# Nanobody mutations against Nitrosopumilus CheY

The target is the putative chemotaxis response regulator receiver protein CheY from Nitrosopumilus.

Target sequence: MKPTVLIVDDDQETAEIMSDLLSLRSIEVLALGYNGKEAVELYQKHSPDVVMMDYWMPEFDGLYGLQGIRNIDSEAKVIIITGSPDHECSKELFESKPSAVIQKPFDTNKLIALIDKISLGDVVKVDTKTKKS

Starting nanobody, numbered sequentially along the chain: EVQLLESGGGLVQPGGSLRLSCAASGFTFSKHYMSWVRQAPGKGPEWVSGITSDGAYTYYADSVKGRFTISRDNSKNTLYLQMNSLRAEDTAVYYCAKREHDFGGPSEYYRGQGTLVTVSS

In silico complex, binder last:
Amino acid sequence: MKPTVLIVDDDQETAEIMSDLLSLRSIEVLALGYNGKEAVELYQKHSPDVVMMDYWMPEFDGLYGLQGIRNIDSEAKVIIITGSPDHECSKELFESKPSAVIQKPFDTNKLIALIDKISLGDVVKVDTKTKKS
Amino acid sequence: EVQLLESGGGLVQPGGSLRLSCAASGFTFSKHYMSWVRQAPGKGPEWVSGITSDGAYTYYADSVKGRFTISRDNSKNTLYLQMNSLRAEDTAVYYCAKREHDFGGPSEYYRGQGTLVTVSS
Repeated sequence: MKPTVLIVDDDQETAEIMSDLLSLRSIEVLALGYNGKEAVELYQKHSPDVVMMDYWMPEFDGLYGLQGIRNIDSEAKVIIITGSPDHECSKELFESKPSAVIQKPFDTNKLIALIDKISLGDVVKVDTKTKKS
Repeated sequence: EVQLLESGGGLVQPGGSLRLSCAASGFTFSKHYMSWVRQAPGKGPEWVSGITSDGAYTYYADSVKGRFTISRDNSKNTLYLQMNSLRAEDTAVYYCAKREHDFGGPSEYYRGQGTLVTVSS
């Protein structure tokens, strides 16, 4: 019924803010993680419907986390969050097939709608591509 | 130990204003994102507003946006909620909240005893 999510961001305050904003809209935040290695560990522990993961994190970044999760569950739903998708996101990231890439700052309503769509299964690809930031 | 003490609640007419305060201790207040959460009788908790540790960014539930203003004074370890244009549906116990964050665990709130706001004619 309610989508379950993990939030992974090296900035504790950002993760807490996101958790509050999602919880307002009937999304259950199962845990917070702070790097890509923790994302993999938490995925195994919690089996969330969606992982929301920042791209830039020290040591174990969003690419590391995405690839690690894909090794565990090829069908995992992972949203990558980035400040500058055109400049930050590598070819390797897109080849690892994130479920979506979202640019910061983002509209909470659009984020919640995306989580709902992704948690119910694959939807039209138009939501994972933007022509211009 | 974390302590949060809310005050400033009371009875007010629709359209009125109240200012809530929260005195914080037992942690480094200036390093923590802070929230207001409210709970109406017979309902579950509802997040109302949040503010970053340095006060630079504020966030509001749609139901209060434009009417409520969150603020903080890090020199006094105090969180505030200015509530204007109050409506009957704002009647609730209001809690100052800080998230407890342990690695790998669910994020939970520390909160105080709350302060009751009643909006009634």

Every structure and binding outcome here is a prediction drawn from a modeled interface, not a measurement.

## Step 1: P106S and Y109R

With P106S and Y109R in CDR3, predicted affinity is higher, and this variant becomes the template for further mutations. Arginine turns the tyrosine's hydrogen bond to target D20 into a salt bridge, while position 106 trades a glancing contact with target L30 for one with L32. Charge pairing plausibly helps, although neither mutation is tested alone.

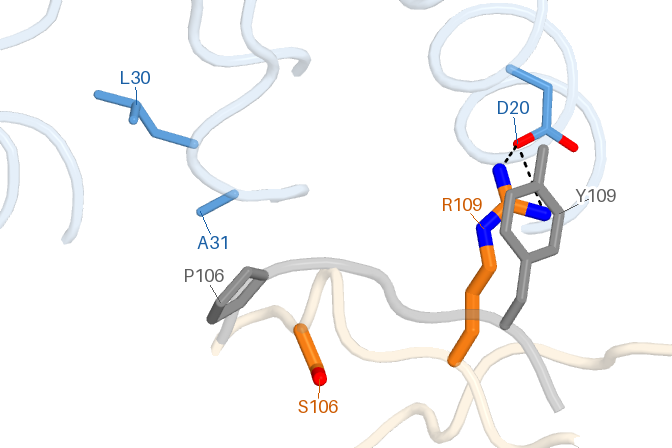
Y109R and P106S near target D20, L30 and A31, with old side chains gray, new ones orange and target residues blue. Throughout, dashed lines are the polar contacts of just the one model drawn; the text goes by what most predictions agree on, which may be fewer bonds.

## Step 2: R99D and S106M

R99D and S106M, both in CDR3, bring a large predicted loss. In the template, R99 lies against target E16, hydrogen-bonds to S19 and forms a salt bridge with D20. The variant cannot be placed reliably, but an aspartate would probably be repelled by this acidic helix.

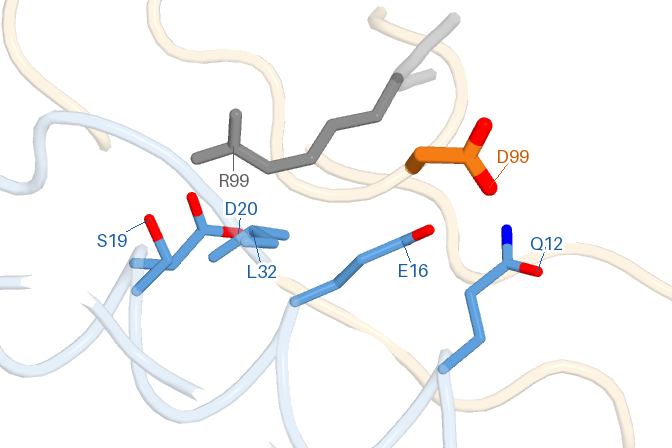
R99D overlaid on the template's pose, with target Q12, E16, S19, D20 and L32.

## Step 3: S107N

S107N in CDR3 leaves predicted affinity essentially unchanged and is not kept. Asparagine hydrogen-bonds to the backbone of target V29, where serine has no stable contact. Binder A61 meanwhile loses its packing against target L24, which may offset the new bond.

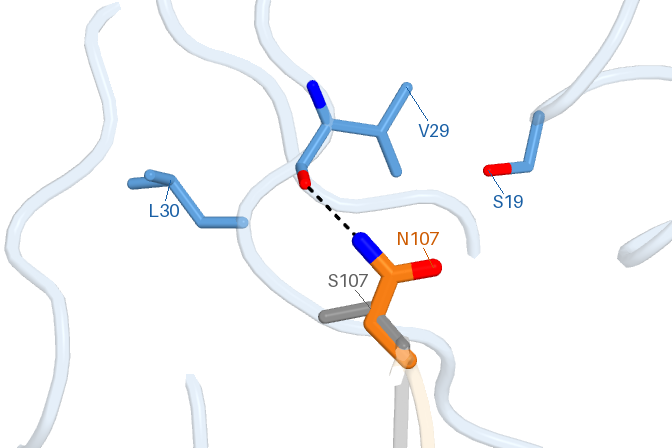
S107N beside target S19, V29 and L30.

## Step 4: R99S and G104N

The predicted effect of R99S with G104N is strongly negative, and no dependable pose emerges. Serine lacks the reach and charge with which R99 engages target E16, S19 and D20. Replacing CDR3's G104, which only grazes target E38 and L42, could also restrict the loop.

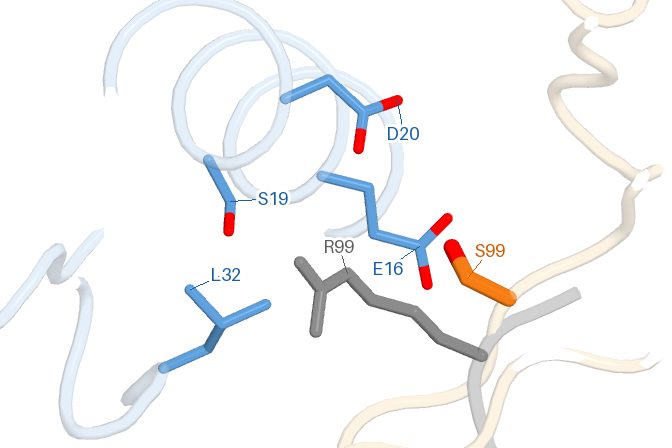
R99S with target E16, S19, D20 and L32.

## Step 5: F103D and R109K

F103D and R109K in CDR3 give a predicted gain, and both enter the template. Lysine preserves the salt bridge to target D20, whereas aspartate gives up the phenylalanine's packing against target E38. Binder Y33, Y59 and H101 also lose packing with target E13, L21 and Q12, respectively. These contacts do not explain the gain.

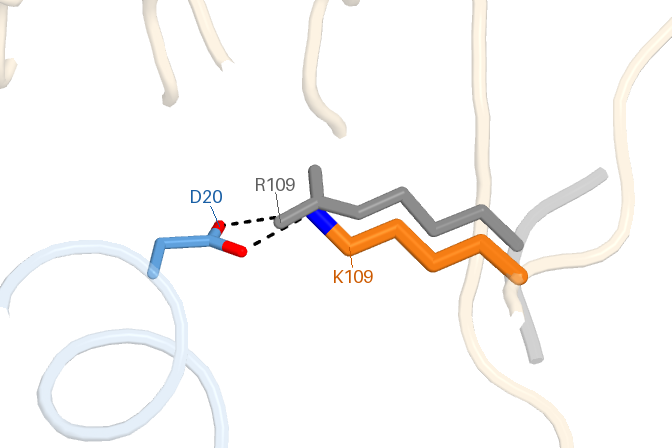
R109K beside target D20.

## Step 6: S53N and S107W

Predicted affinity is far lower with S53N and S107W, and the binding mode becomes uncertain. In the template, CDR2's S53 makes backbone and side-chain hydrogen bonds with target E13, and S107 now bonds to the backbone of target V29. Larger residues, especially tryptophan, may not fit these close polar contacts.

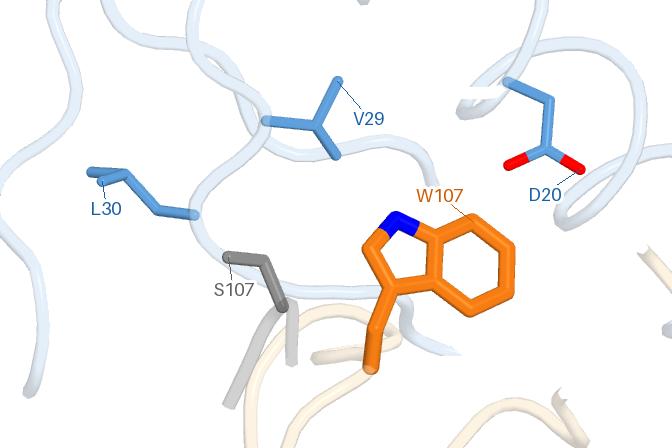
S107W overlaid on the template's pose, with target D20, V29 and L30.

## Step 7: K109Y

Restoring tyrosine through K109Y causes a large predicted loss. The salt bridge to target D20 disappears, and tyrosine does not recover the hydrogen bond it makes in the starting design. This single mutation supports a preference for positive charge opposite D20.

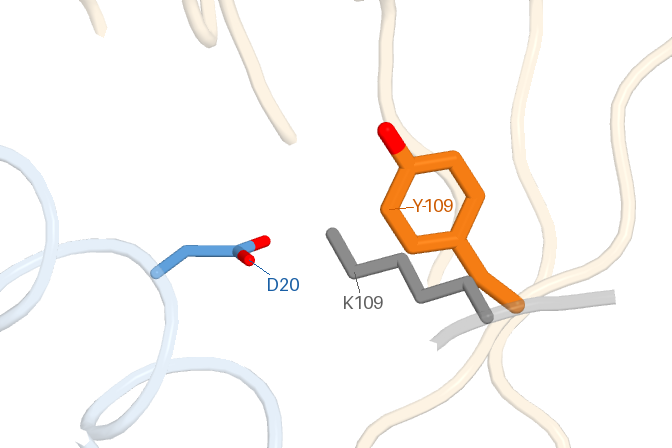
K109Y beside target D20.

## Step 8: R99L

R99L alone makes predicted affinity much lower. The current template's R99 rests against target E16 and hydrogen-bonds to S19. The variant has no trustworthy pose, but leucine cannot donate that bond or complement nearby acids, suggesting that hydrophobic bulk is insufficient.

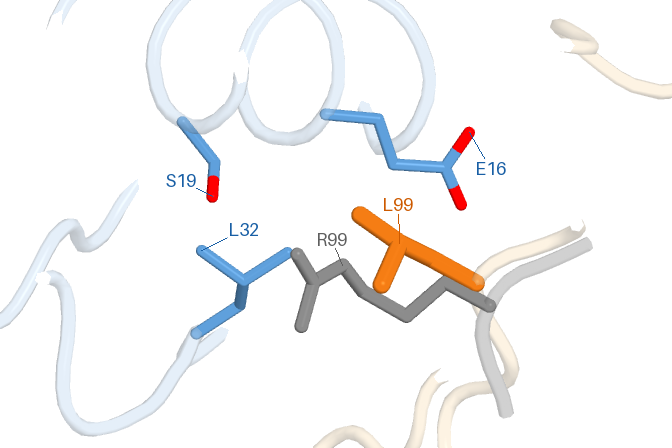
R99L with target E16, S19 and L32.

## Step 9: S106F and K109S

Together, S106F and K109S have a negative predicted effect. Position 106 makes no lasting contact before or after, while serine at 109 loses the salt bridge to target D20. That missing charge pair is the likelier cause, and renewed packing of binder Y33 against target E13 does not compensate.

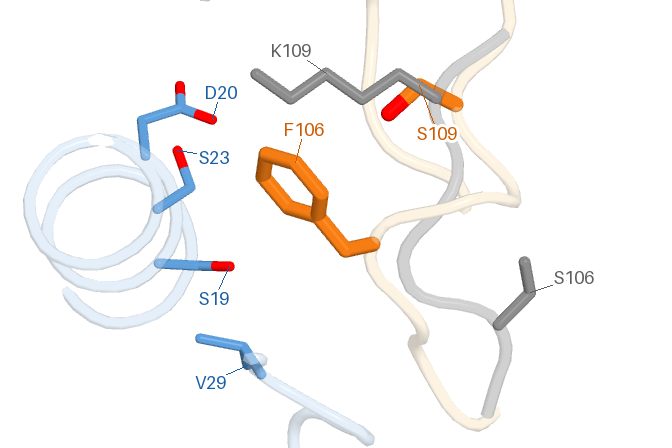
S106F and K109S near target S19, D20, S23 and V29, with the template overlaid on the new pose.

## Step 10: Y33M and T52Y

A large predicted loss follows Y33M in CDR1 and T52Y in CDR2, leaving the pose unresolved. The template's Y33 covers target E16, I17 and D20 and donates a hydrogen bond to D20, which methionine cannot do. Tyrosine at 52 might also crowd target E13 and I17, which threonine only brushes.

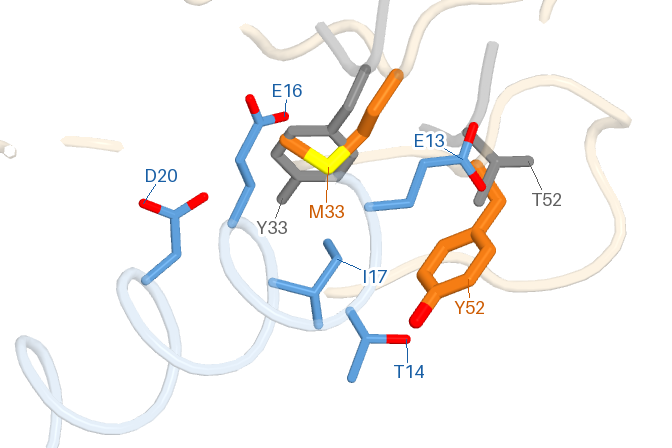
Y33M and T52Y with target E13, T14, E16, I17 and D20.

## Step 11: Y33R and H101M

Y33R with H101M has a strongly negative predicted effect, and the binder's placement is unreliable. The pair removes both the tyrosine lying along target E16, I17 and D20 and the CDR3 histidine resting on target Y34. Adding positive charge near the acidic helix apparently cannot make up for these rings.

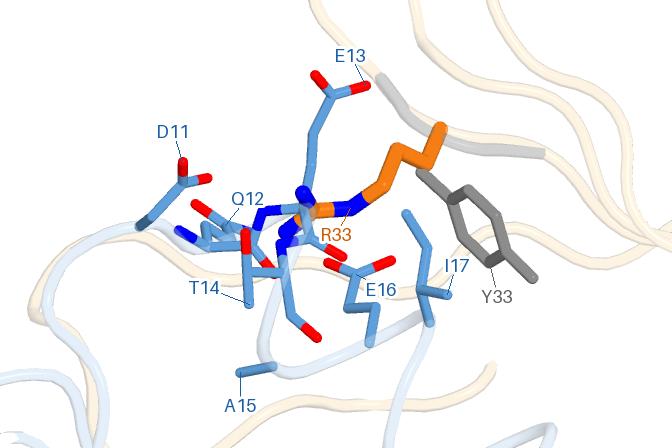
Y33R overlaid on the template's pose, with target residues D11 through I17.

## Step 12: S107N

S107N, applied to the current template, yields a large predicted gain and is carried forward. Asparagine retains serine's hydrogen bond to the backbone of target V29, adds one to target S19, and packs against V29 and L32. Its main chain also bonds to that of target L30.

The amide can both donate and accept hydrogen bonds, and it appears to tie CDR3 to a target helix and the nearby loop. Because the same mutation is neutral in step 3, its benefit seems to depend on F103D, R109K or both.

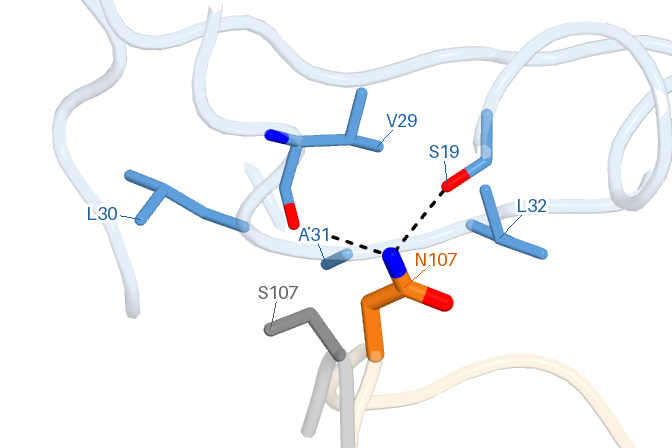
S107N with target S19, V29, L30, A31 and L32.

## Step 13: S53T and Y59I

With S53T and Y59I in CDR2, predicted affinity is far lower and no clear pose is found. The template's S53 bonds to target E13, and its Y59 lies against target I17. Threonine keeps a hydroxyl and isoleucine is hydrophobic, so their branched shapes may be the difficulty.

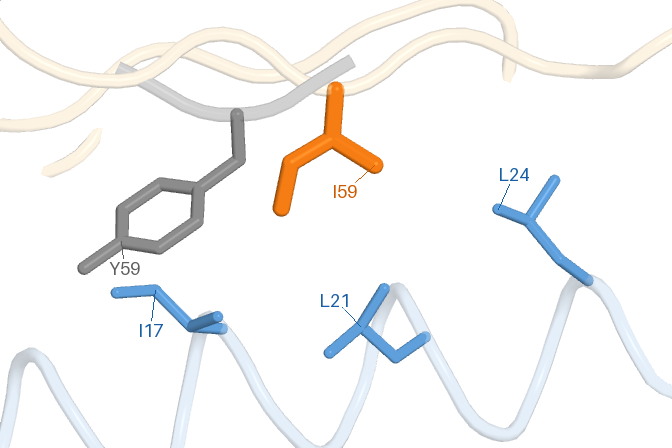
Y59I with target I17, L21 and L24.

## Step 14: Y59H and S106L

Y59H and S106L produce a large predicted loss, without a reliable pose. Binder S106 now hydrogen-bonds to target H46, an interaction that leucine's side chain cannot supply. Histidine at 59 also offers target I17 a smaller, more polar ring, so either mutation could be responsible.

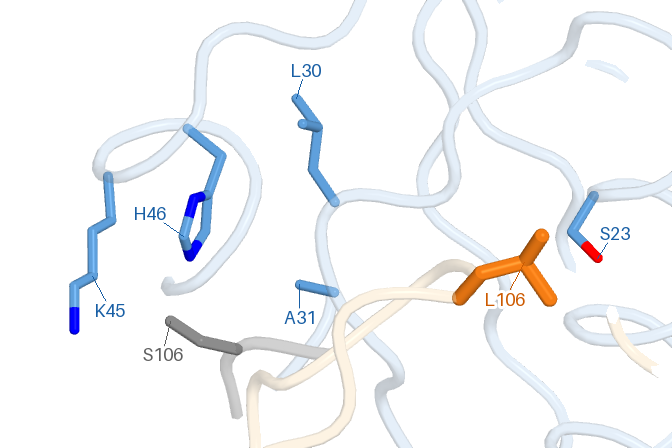
S106L overlaid on the template's pose, with target S23, L30, A31, K45 and H46.

## Step 15: S53Y and G104H

The predicted effect of S53Y and G104H is negative. Tyrosine keeps the backbone hydrogen bond to target E13 but loses the one from serine's side chain. Histidine packs against target E38, where glycine only skims L32, G33, Y34 and E38. The lost bond or reduced loop freedom may outweigh this packing.

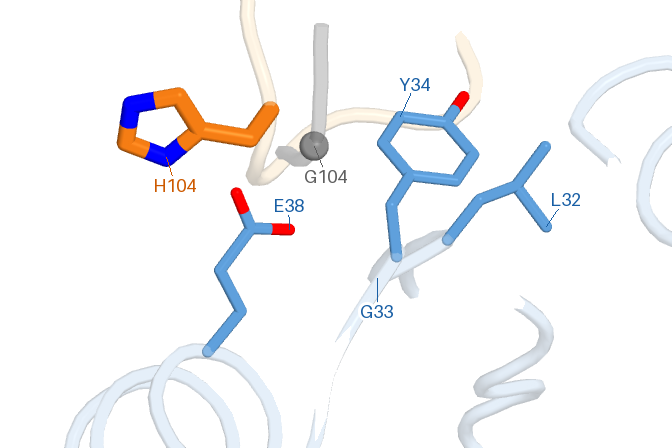
G104H with target L32, G33, Y34 and E38.

## Step 16: Y33V and G105A

Predicted affinity is lower for Y33V with G105A, and the binder shifts position. Valine contacts target E13 and I17 but lacks tyrosine's bond to D20, while alanine in CDR3 loses glycine's main-chain bond to target L32.

Elsewhere, binder V37 and P45 meet target L24, and binder Y59 bonds to target T14. In exchange, binder W47 loses its hydrogen bond to target D20, and binder A61 and R99 lose packing against target L24 and L32, respectively. The new contacts seem an inadequate replacement.

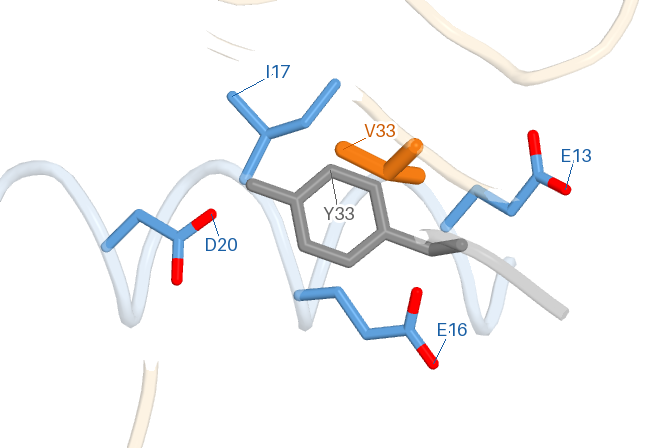
Y33V with target E13, E16, I17 and D20.

## Step 17: S53Y and Y59G

Pairing S53Y with Y59G leads to a large predicted loss and an uncertain binding mode. Tyrosine replaces the serine that bonds to target E13, and glycine removes the ring covering target I17. Since S53Y accompanies a milder loss in step 15, Y59G probably adds to the damage.

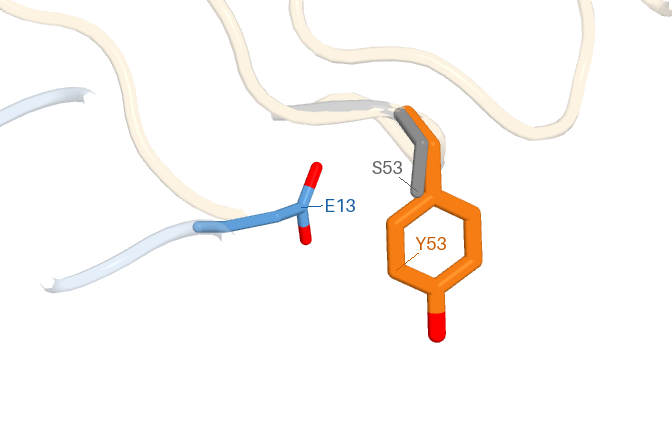
S53Y overlaid on the template's pose, beside target E13.

## Step 18: G104I

G104I alone has a negative predicted effect. Isoleucine gains packing against target E38 and L42, but neighboring binder G105 loses its main-chain bond to target L32. Glycine at 104 likely permits the loop shape that this bond requires.

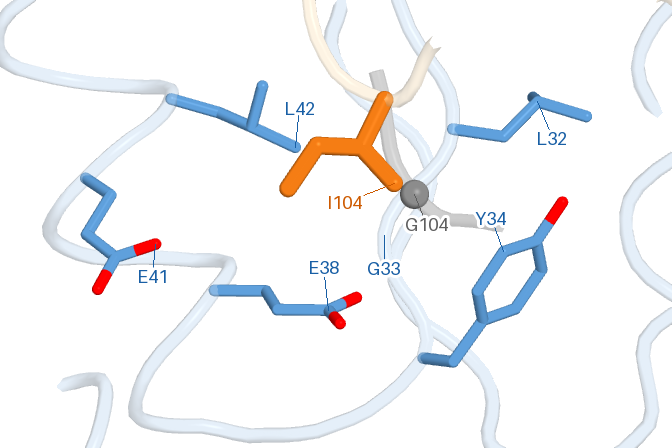
G104I with target L32, G33, Y34, E38, E41 and L42.

## Final design: F103D, P106S, S107N and Y109K

The template from step 12 is the best design overall, with a confidently modeled interface and far higher predicted affinity than the starting nanobody.

Final sequence: EVQLLESGGGLVQPGGSLRLSCAASGFTFSKHYMSWVRQAPGKGPEWVSGITSDGAYTYYADSVKGRFTISRDNSKNTLYLQMNSLRAEDTAVYYCAKREHDDGGSNEKYRGQGTLVTVSS

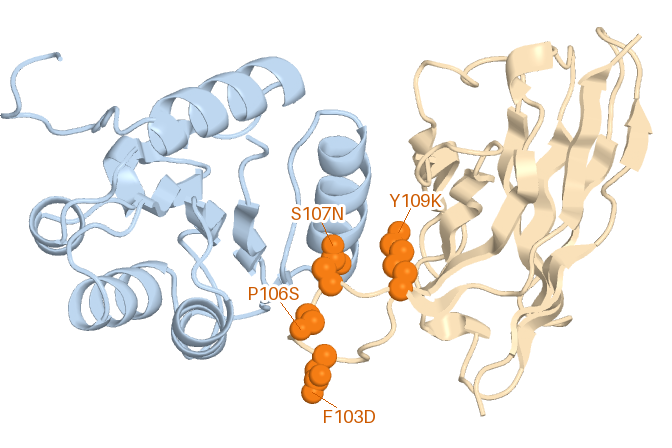
The final complex, with the target pale blue, the binder pale orange and the side chains from F103D, P106S, S107N and Y109K as orange spheres.

The predictions favor a binder that meets the target's acidic helix with positive charge and hydrogen-bond donors. Binder K109 pairs with target D20, while Y33 and framework W47 both pack against and bond to that same aspartate. Binder R99 supplies a long, charged side chain that, in the final design, contacts target E16 and L32 and bonds to Y34. A small hydroxyl at binder position 53 appears to suit target E13, and tyrosine at 59 to suit target I17, although positions 33, 53 and 59 change only alongside other mutations.

Along target V29 to L32, the predictions favor close backbone pairing by CDR3, with glycines at 104 and 105 and asparagine at 107, while serine at 106 reaches target H46. They disfavor removing the positive charge at 99 or 109, replacing the tyrosines at 33 and 59, and adding loop bulk that gains packing at the cost of backbone hydrogen bonds.